# Substitutions in an antibody Fv against a secreted protein

The target is a secreted protein, or one domain of it: MSIHTRPWRLPLAALLLGLSGAALAHNPICECEEVQAGEIRCKGGFSDGSGAPGVTLDVIGYDEQILVPGKLGADSTLTFKRPDGEFYVLFDAGPGHVVEIDHADIAAP

The starting Fv, numbered sequentially along each chain: VH: QVQLVQSGAEVKKPGSSVKVSCKASGYGSRLGEISWVRQAPGQGLEYLGYIFAVRGWINYNEKFKGRVTITADKSTSTAYMELSSLRSEDTAVYYCARNPNSSHYEGWGAVWGQGTMVTVSS VL: DVVMTQSPLSLPVTLGQPASISCRSSQSLLDSDGINLLNWFQQRPGQSPRRLIYKASNRASGVPDRFSGSGSGTDFTLKISRVEAEDVGVYYCMQDLQLPLTFGQGTKLEIK

Predicted complex (target, then binder):
């Protein structure tokens, strides 16, 4: 499926109207840490200090299969079991607003 | 670190098509967000389009009016850019580029392929 | 489309001297967070482009501190505090505020 968007940093609504809109654009931030052996906690947000409750956070294998589908909670965090093998975490607030965190960048305790 | 390895140089006739590949390899070899850019000899850089295969997001520069098709094969971590109805002004080096693997969005173009020379001549 | 205009297009510099490259955009590159979505790339002869600066003023990993970026809105500057022989090449600014991504024409830096 082709997404016909131009929104490197534009909100989806502005794209649908064909307007350059900075009104809803945020720079995404997501950090993940292993909080105890085999358990990873990620916290998402935006550079203006706002949180990201309900934003999609998926754990994806290198074969691009979703290993752990998820959404950030009311505290903008999600905790999940560390998958075996190679994976990355995808913070997905929409086109142009994604962050990828490779498993190798998530230190084990 | 992720490396982007592109297919080799091609010589094409006007009116034909070319398909350039871009394979993610090395540590953390996954495709990610891939953009395509070209550079005619002695000229600047020009955006063609991008793909984010895991979400199926694709964008094309309207300048090319449907001559560009960007696809990906997730099982081989390879993106492709096909340019049809080639003209002599399409002679250029074609690059793929990827966003960095970062906990913060740092912007476009942290990793570049080595480039693929496409020559269109009669 | 956002038009990016660089000056000068040709920049001969004596080794060890500073260099400065200007980039102007046809519209503000500030996003809603007040961040300037302007990048600088270096292309050495025969090589792929390499990112130097992102978000107007942040040096990419591995870029020497003699490179710095500044500016806001529509006017941006790349500075090299002390030009070295390895700095020869073409420098491009690029905006990633909106698609299509657009580049300046390039500034060719040469040692005179």
């Amino acid at each position: 499926m082709s997404i016909h968007t131009r929104p490197w940093r534009l909100p989806l609504a502005a794209l649908l109207l064909g307007l350059s809109g900075a009104a809803l654009a945020h720079n995404p931030i997501c950090e993940c840490e292993e909080v105890q052996a085999g358990e990873i906690r990620c916290k998402g947000g935006f550079s203006d200090g706002s949180g990201a409750p309900g934003v999609t956070l998926d754990v994806i294998g290198y074969d691009e299969q979703i290993l752990v589908p998820g959404k950030l909670g009311a505290d903008s965090t999600l905790t999940f079991k560390r998958p075996d093998g190679e994976f990355y975490v995808l913070f997905d607030a929409g086109p142009g607003h994604v962050v990828e965190i490779d498993h190798a960048d998530i230190a084990a305790p | 670190q992720v490396q982007l390895v592109q297919s080799g140089a091609e010589v094409k006739k006007p009116g034909s098509s070319v398909k350039v590949s871009c394979k993610a390899s090395g540590y953390g070899s996954r495709l990610g967000e891939i953009s395509w850019v070209r550079q005619a000899p002695g000229q600047g850089l020009e955006y063609l389009g991008y793909i984010f295969a895991v979400r199926g997001w694709i964008n094309y520069n309207e300048k090319f009016k449907g001559r560009v098709t960007i696809t990906a094969d997730k099982s081989t971590s390879t993106a492709y850019m096909e340019l049809s109805s080639l003209r002599s002004e399409d002679t250029a080096v074609y690059y793929c580029a990827r966003n960095p693997n970062s906990s913060h969005y740092e912007g476009w173009g942290a990793v570049w392929g080595q480039g693929t020379m496409v020559t269109v001549s009669s | 489309d956002v038009v990016m205009t660089q000056s000068p297009l040709s920049l001969p510099v004596t080794l060890g001297q500073p260099a400065s490259i200007s980039c102007r955009s046809s519209q503000s590159l500030l996003d809603s967070d007040g961040i300037n979505l302007l990048n600088w790339f270096q292309q050495r002869p025969g090589q792929s482009p390499r990112r130097l600066i992102y978000k107007a003023s942040n040096r990419a990993s591995g870029v020497p501190d003699r490179f710095s970026g500044s500016g806001s809105g529509t006017d941006f500057t790349l500075k090299i505090s002390r030009v070295e022989a390895e700095d020869v090449g073409v420098y491009y600014c690029m905006q990633d505020l909106q698609l299509p991504l657009t580049f300046g024409q390039g500034t060719k830096l040469e040692i005179k």

All structures and binding effects described here are computed predictions, not laboratory measurements.

## 1. Light-chain position 98

Light-chain Gln98 has no steady contact with the target. Does serine in its place leave predicted binding intact?

Result: Yes, essentially untouched. Serine only grazes target Pro7 and Trp8, and light-chain Ser32 loses its hydrogen bond to the backbone of target Ala25. Position 98 seems to contribute little, and the starting design remains the reference for comparison.

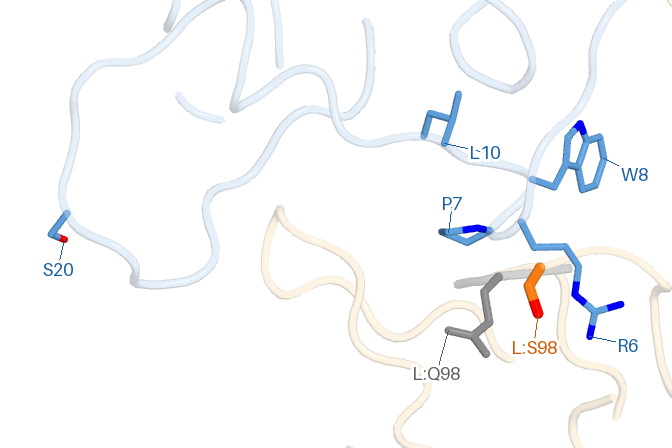
Serine (orange) in place of light-chain Gln98 (gray), with target residues including Pro7 and Trp8 in blue. Dashes in these pictures mark polar contacts in a single prediction; the text counts only contacts that most of the models share.

## 2. Heavy-chain position 101

Heavy-chain Asn101 brushes target Glu100, Ile101, Asp102 and Asp105. What does aspartate in its place do to complex formation?

Result: It is predicted to leave complex formation about the same. The new negative charge sits near target Glu100 and Asp102, and heavy-chain Glu33 also comes near Glu100. Any repulsion may be mild, or offset by a new hydrogen bond from light-chain Asp33 to target His26. The reference stands.

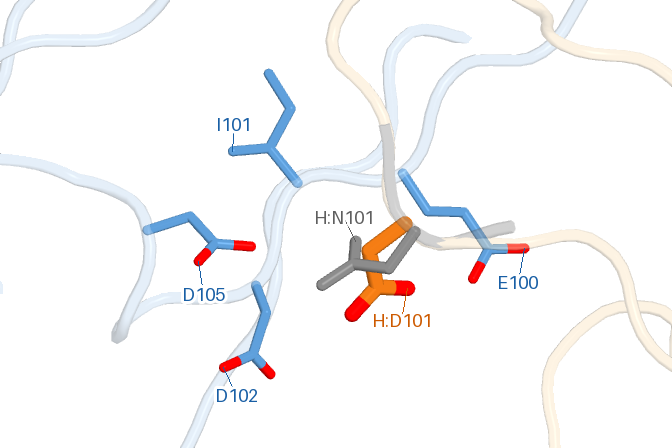
Aspartate in place of heavy-chain Asn101, with target Glu100, Ile101, Asp102 and Asp105.

## 3. Heavy-chain position 101 and light-chain position 37

This trial puts glutamine in place of heavy-chain Asn101, beside that same acidic patch, and asparagine in place of light-chain Leu37, which grazes target Arg9 and Asn27. Does the binder hold on any differently?

Result: Yes, it is predicted to hold on far better, and both substitutions enter the reference. The glutamine only brushes target Glu100, and the asparagine has no steady contact. The pose shifts, however: heavy-chain Tyr27 packs against and hydrogen-bonds to target Glu86, heavy-chain Ser103 meets target Ile101, and packing around target Trp8 is lost. The benefit may come from this repositioning, but neither substitution can be credited alone.

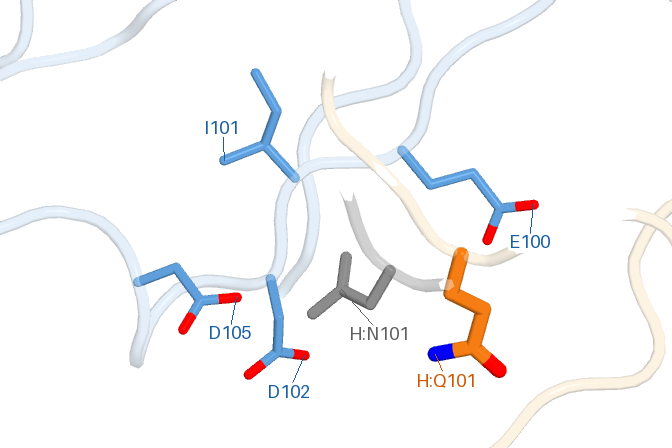
Glutamine in place of heavy-chain Asn101, with target Glu100, Ile101, Asp102 and Asp105.

## 4. Heavy-chain position 57 and light-chain position 33

Heavy-chain Trp57 lies against target Asp92, Gly94, Pro95 and Val98. Light-chain Asp33 hydrogen-bonds to target His26, Asn27 and Ser47, close to Asp48. How does predicted affinity change with glutamine in place of Trp57 and asparagine in place of Asp33?

Result: Predicted affinity falls, so neither is kept. In a shifted pose, glutamine scarcely reaches target Pro95, and asparagine contacts only target His26. Losing the broad ring, the hydrogen-bond network or both could be responsible.

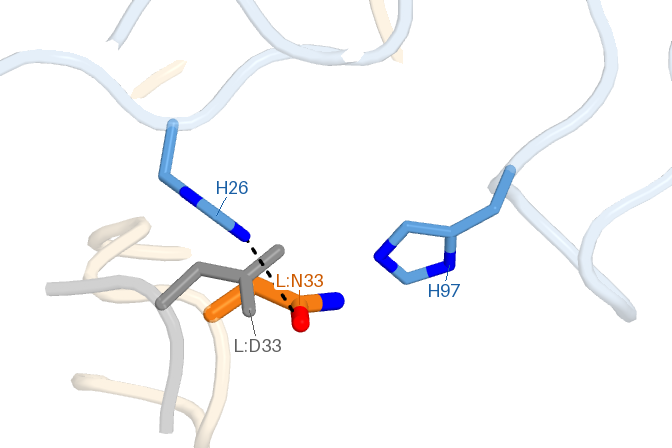
Asparagine in place of light-chain Asp33, with target His26 and His97 and the old binder laid onto the new pose.

## 5. Light-chain position 33

Claim: glutamate in place of light-chain Asp33, the partner of target His26, Asn27 and Ser47, makes a better binder than the reference. Agree or disagree?

Result: Disagree; it is predicted to bind worse. Glutamate keeps target His26 but loses Asn27 and Ser47, and heavy-chain Tyr105 also leaves Asn27. Since the charge is unchanged, the longer side chain probably fits this polar site poorly. Aspartate stays.

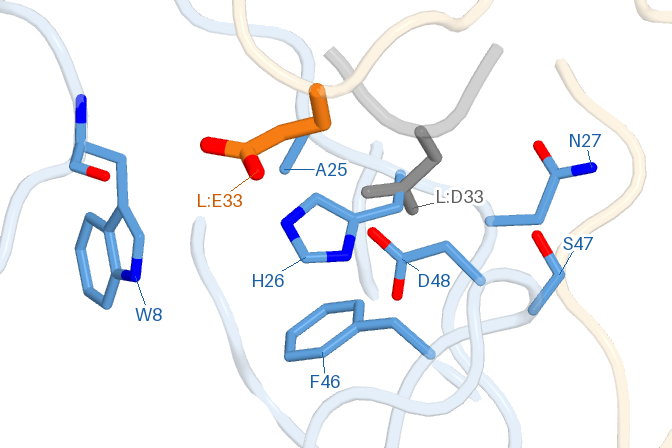
Glutamate in place of light-chain Asp33, with target His26, Asn27, Ser47 and Asp48.

## 6. Heavy-chain positions 102 and 103

Heavy-chain Ser102 and Ser103 form backbone hydrogen bonds with target Glu100 and Cys30 respectively, and Ser103 rests against target Ile101. Is binding impaired by threonine in place of Ser102 together with arginine in place of Ser103?

Result: Yes, predicted binding is impaired, and both serines stay. Arginine keeps the old contacts and adds target Glu31, but threonine loses the backbone bond, and heavy-chain Tyr27 leaves target Glu86. Extra bulk may disturb the close backbone pairing, though the substitutions' effects cannot be separated.

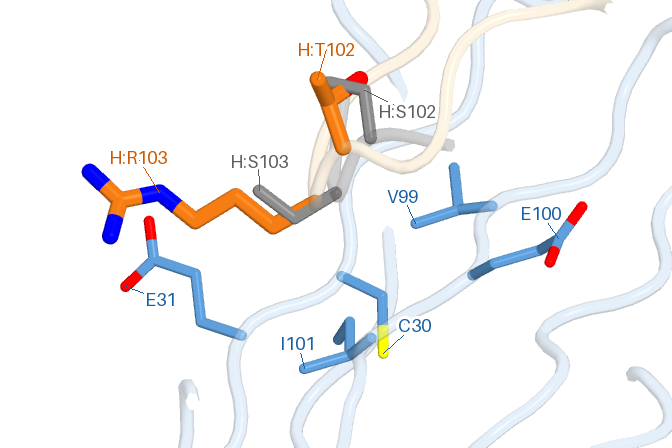
Threonine and arginine in place of heavy-chain Ser102 and Ser103, with target Cys30, Glu31, Glu100 and Ile101.

## 7. Heavy-chain position 30

Heavy-chain Arg30 rests on target Tyr88 and forms salt bridges with Glu100 and Asp102. Does tyrosine in its place leave binding intact?

Result: Yes, and it improves predicted binding, so it joins the reference. Tyrosine packs among target Tyr62, Tyr88, Glu100 and Asp102 and hydrogen-bonds to Glu100. The pose shifts, bringing the backbone of heavy-chain Leu31 and Gly32 into hydrogen bonds with target Glu64, while heavy-chain Tyr27 leaves target Glu86. A ring seems to suit this partly aromatic site well enough to outweigh the lost salt bridges.

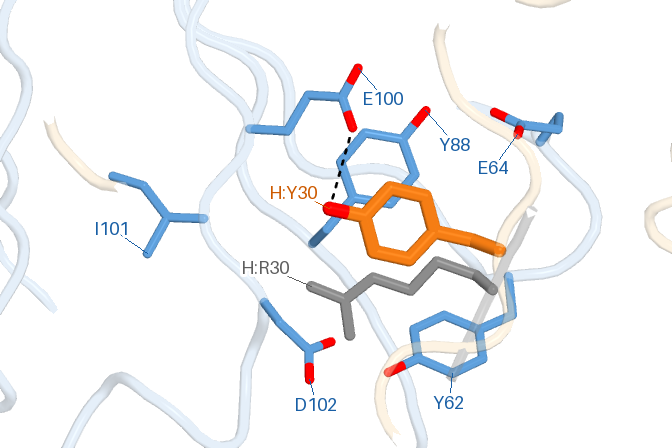
Tyrosine in place of heavy-chain Arg30, with target Tyr62, Tyr88, Glu100 and Asp102.

## 8. Light-chain position 96

Light-chain Asp96 makes only glancing contact with target Arg9. What does glycine in its place do to complex formation?

Result: Complex formation is predicted to be essentially unaffected. Glycine has no steady contact, and a shift in pose takes light-chain Leu99 off target Trp8, a contact the reference has regained. These contacts appear dispensable. The reference is unchanged.

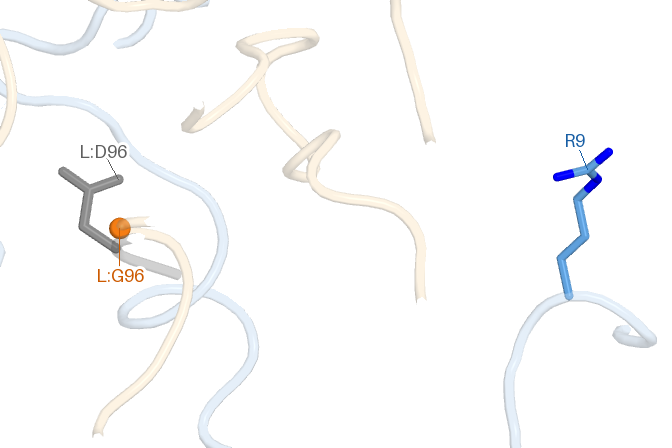
Glycine in place of light-chain Asp96, with target Arg9.

## 9. Heavy-chain position 30

Heavy-chain Tyr30 sits among target Tyr62, Tyr88, Glu100 and Asp102, hydrogen-bonded to Glu100. With phenylalanine in its place, does the binder hold on any differently?

Result: Not really; the modelled hold is about the same. Phenylalanine keeps the packing without the hydrogen bond, suggesting that the ring matters more than the hydroxyl. The reference keeps tyrosine.

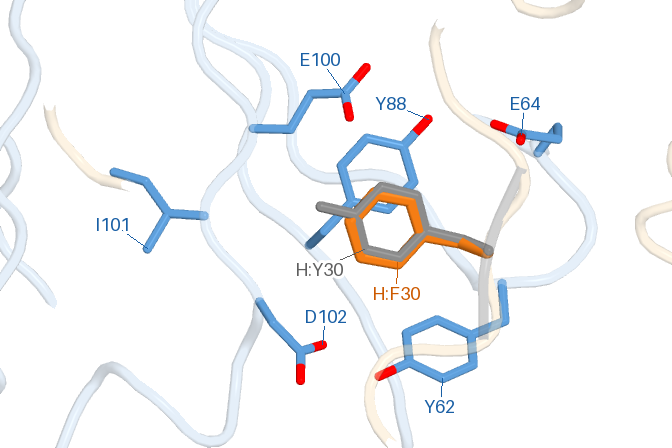
Phenylalanine in place of heavy-chain Tyr30, with target Tyr62, Tyr88, Glu100 and Asp102.

## 10. Heavy-chain position 58

The backbone of heavy-chain Ile58 hydrogen-bonds to target Thr5. How does predicted affinity change with leucine in place of Ile58?

Result: Predicted affinity holds steady. Leucine loses that bond and merely skims target His4, so this link to the target's N-terminal stretch probably adds little. Isoleucine stays.

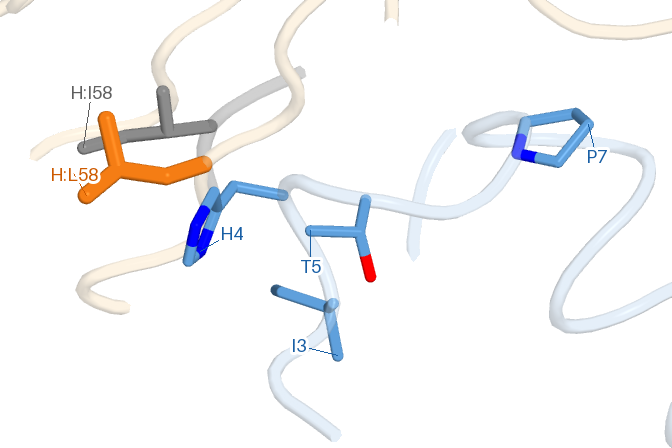
Leucine in place of heavy-chain Ile58, with target Ile3, His4, Thr5 and Pro7.

## 11. Heavy-chain position 108 and light-chain position 99

Heavy-chain Trp108 has no steady target contact, while light-chain Leu99 leans on target Trp8. Claim: glutamate in place of Trp108 plus tryptophan in place of Leu99 makes a better binder than the reference. Agree or disagree?

Result: Disagree; it is predicted to bind far worse, and both are dropped. The glutamate finds no steady partner, and the new tryptophan lies against target Thr5. The pose shifts, and target Glu100 loses its salt bridge to heavy-chain Arg98 and its hydrogen bonds to heavy-chain Tyr30 and Ser102. That disruption is the likely cause, and either substitution could trigger it.

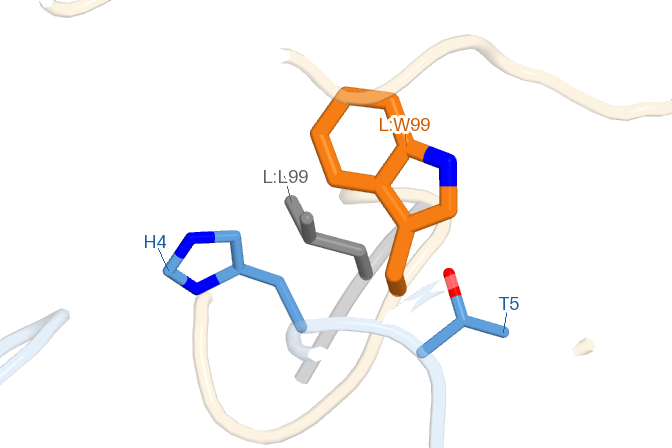
Tryptophan in place of light-chain Leu99, with target His4 and Thr5 and the old binder laid onto the new pose.

## 12. Heavy-chain position 108

Is binding impaired by tyrosine in place of heavy-chain Trp108, which lacks a steady partner on the target?

Result: Not at all; predicted binding is enhanced, and tyrosine enters the reference. It has no steady target contact either, so its own contacts do not explain the gain. Heavy-chain Glu33 now packs against target Val98, and heavy-chain Tyr105 against target Asn27, so the smaller ring may help nearby loops settle.

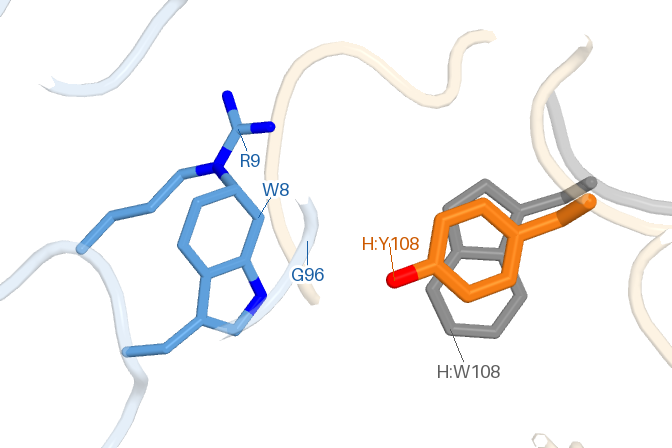
Tyrosine in place of heavy-chain Trp108, with target Trp8, Arg9 and Gly96.

## 13. Heavy-chain position 55

Heavy-chain Arg55 forms salt bridges with target Asp58 and Asp92. Does glutamate in its place leave binding intact?

Result: No, it severely impairs predicted binding. The pose shifts, and although glutamate packs against target Leu90 and Asp92, its negative charge lies close to both aspartates. Trading attraction for repulsion probably explains the loss. Arginine stays.

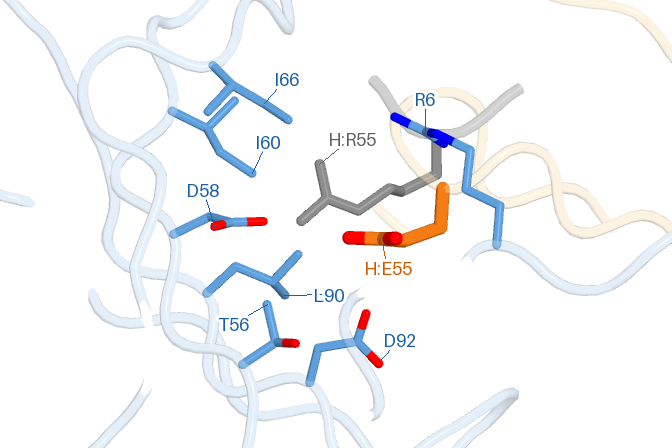
Glutamate in place of heavy-chain Arg55, with target Asp58, Leu90 and Asp92.

## 14. Light-chain position 32

Light-chain Ser32 lightly touches target Ala25 and His26. What does glutamate in its place do to complex formation?

Result: Complex formation is predicted to stay about the same. Glutamate reaches target Leu24, while light-chain Asp33 stops packing against target Asp48. This position seems to have room for a longer, charged side chain, but the substitution is not carried forward.

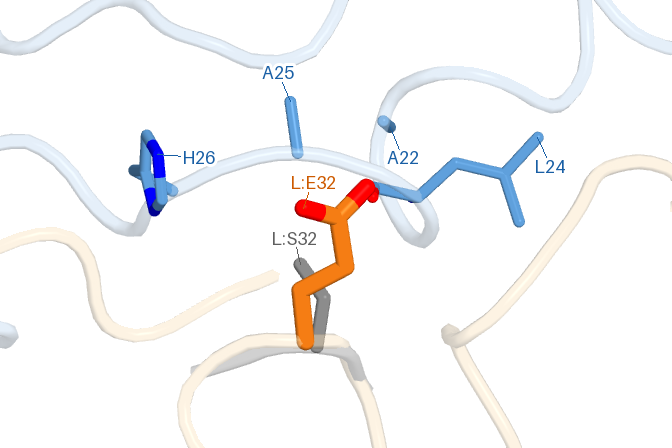
Glutamate in place of light-chain Ser32, with target Ala22, Leu24, Ala25 and His26.

## What this target wants from a binder

The best design overall: VH: QVQLVQSGAEVKKPGSSVKVSCKASGYGSYLGEISWVRQAPGQGLEYLGYIFAVRGWINYNEKFKGRVTITADKSTSTAYMELSSLRSEDTAVYYCARNPQSSHYEGYGAVWGQGTMVTVSS VL: DVVMTQSPLSLPVTLGQPASISCRSSQSLLDSDGINNLNWFQQRPGQSPRRLIYKASNRASGVPDRFSGSGSGTDFTLKISRVEAEDVGVYYCMQDLQLPLTFGQGTKLEIK

It carries tyrosine in place of heavy-chain Arg30 and Trp108, glutamine in place of heavy-chain Asn101, and asparagine in place of light-chain Leu37. Its interface is modelled with confidence, and it is predicted to bind far better than the starting design.

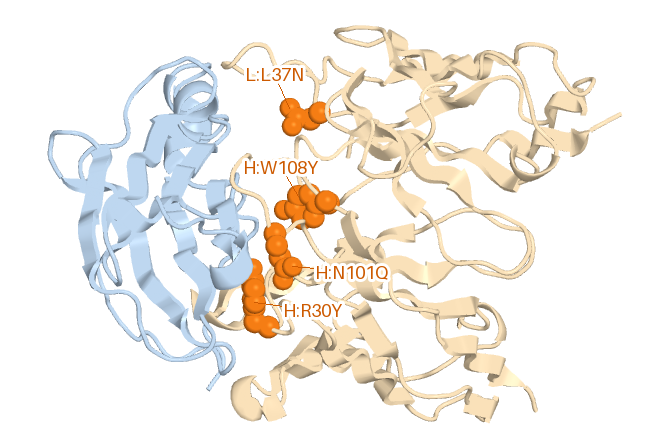
The final complex, with the target pale blue, the binder pale orange and the side chains that differ from the start as orange spheres.

The predictions favor an aromatic ring, tyrosine or phenylalanine, at heavy-chain position 30 against target Tyr62 and Tyr88. They favor arginine at heavy-chain position 55 facing target Asp58 and Asp92, and a short aspartate at light-chain position 33 bonding to target Asn27 and Ser47. Tyrosine at heavy-chain position 108 appears to help indirectly, as does the pairing of heavy-chain Gln101 with light-chain Asn37.

Less certainly, since the evidence comes from paired substitutions, they favor keeping heavy-chain Trp57 over target Pro95 and Val98, small residues at heavy-chain positions 102 and 103 for backbone pairing, and the salt bridge from heavy-chain Arg98 to target Glu100. The substitutions tried at light-chain positions 32, 96 and 98 and heavy-chain position 58 make little difference. The predictions argue against a negative charge at heavy-chain position 55, a longer acid at light-chain position 33, and changes that pull the heavy chain away from target Glu100.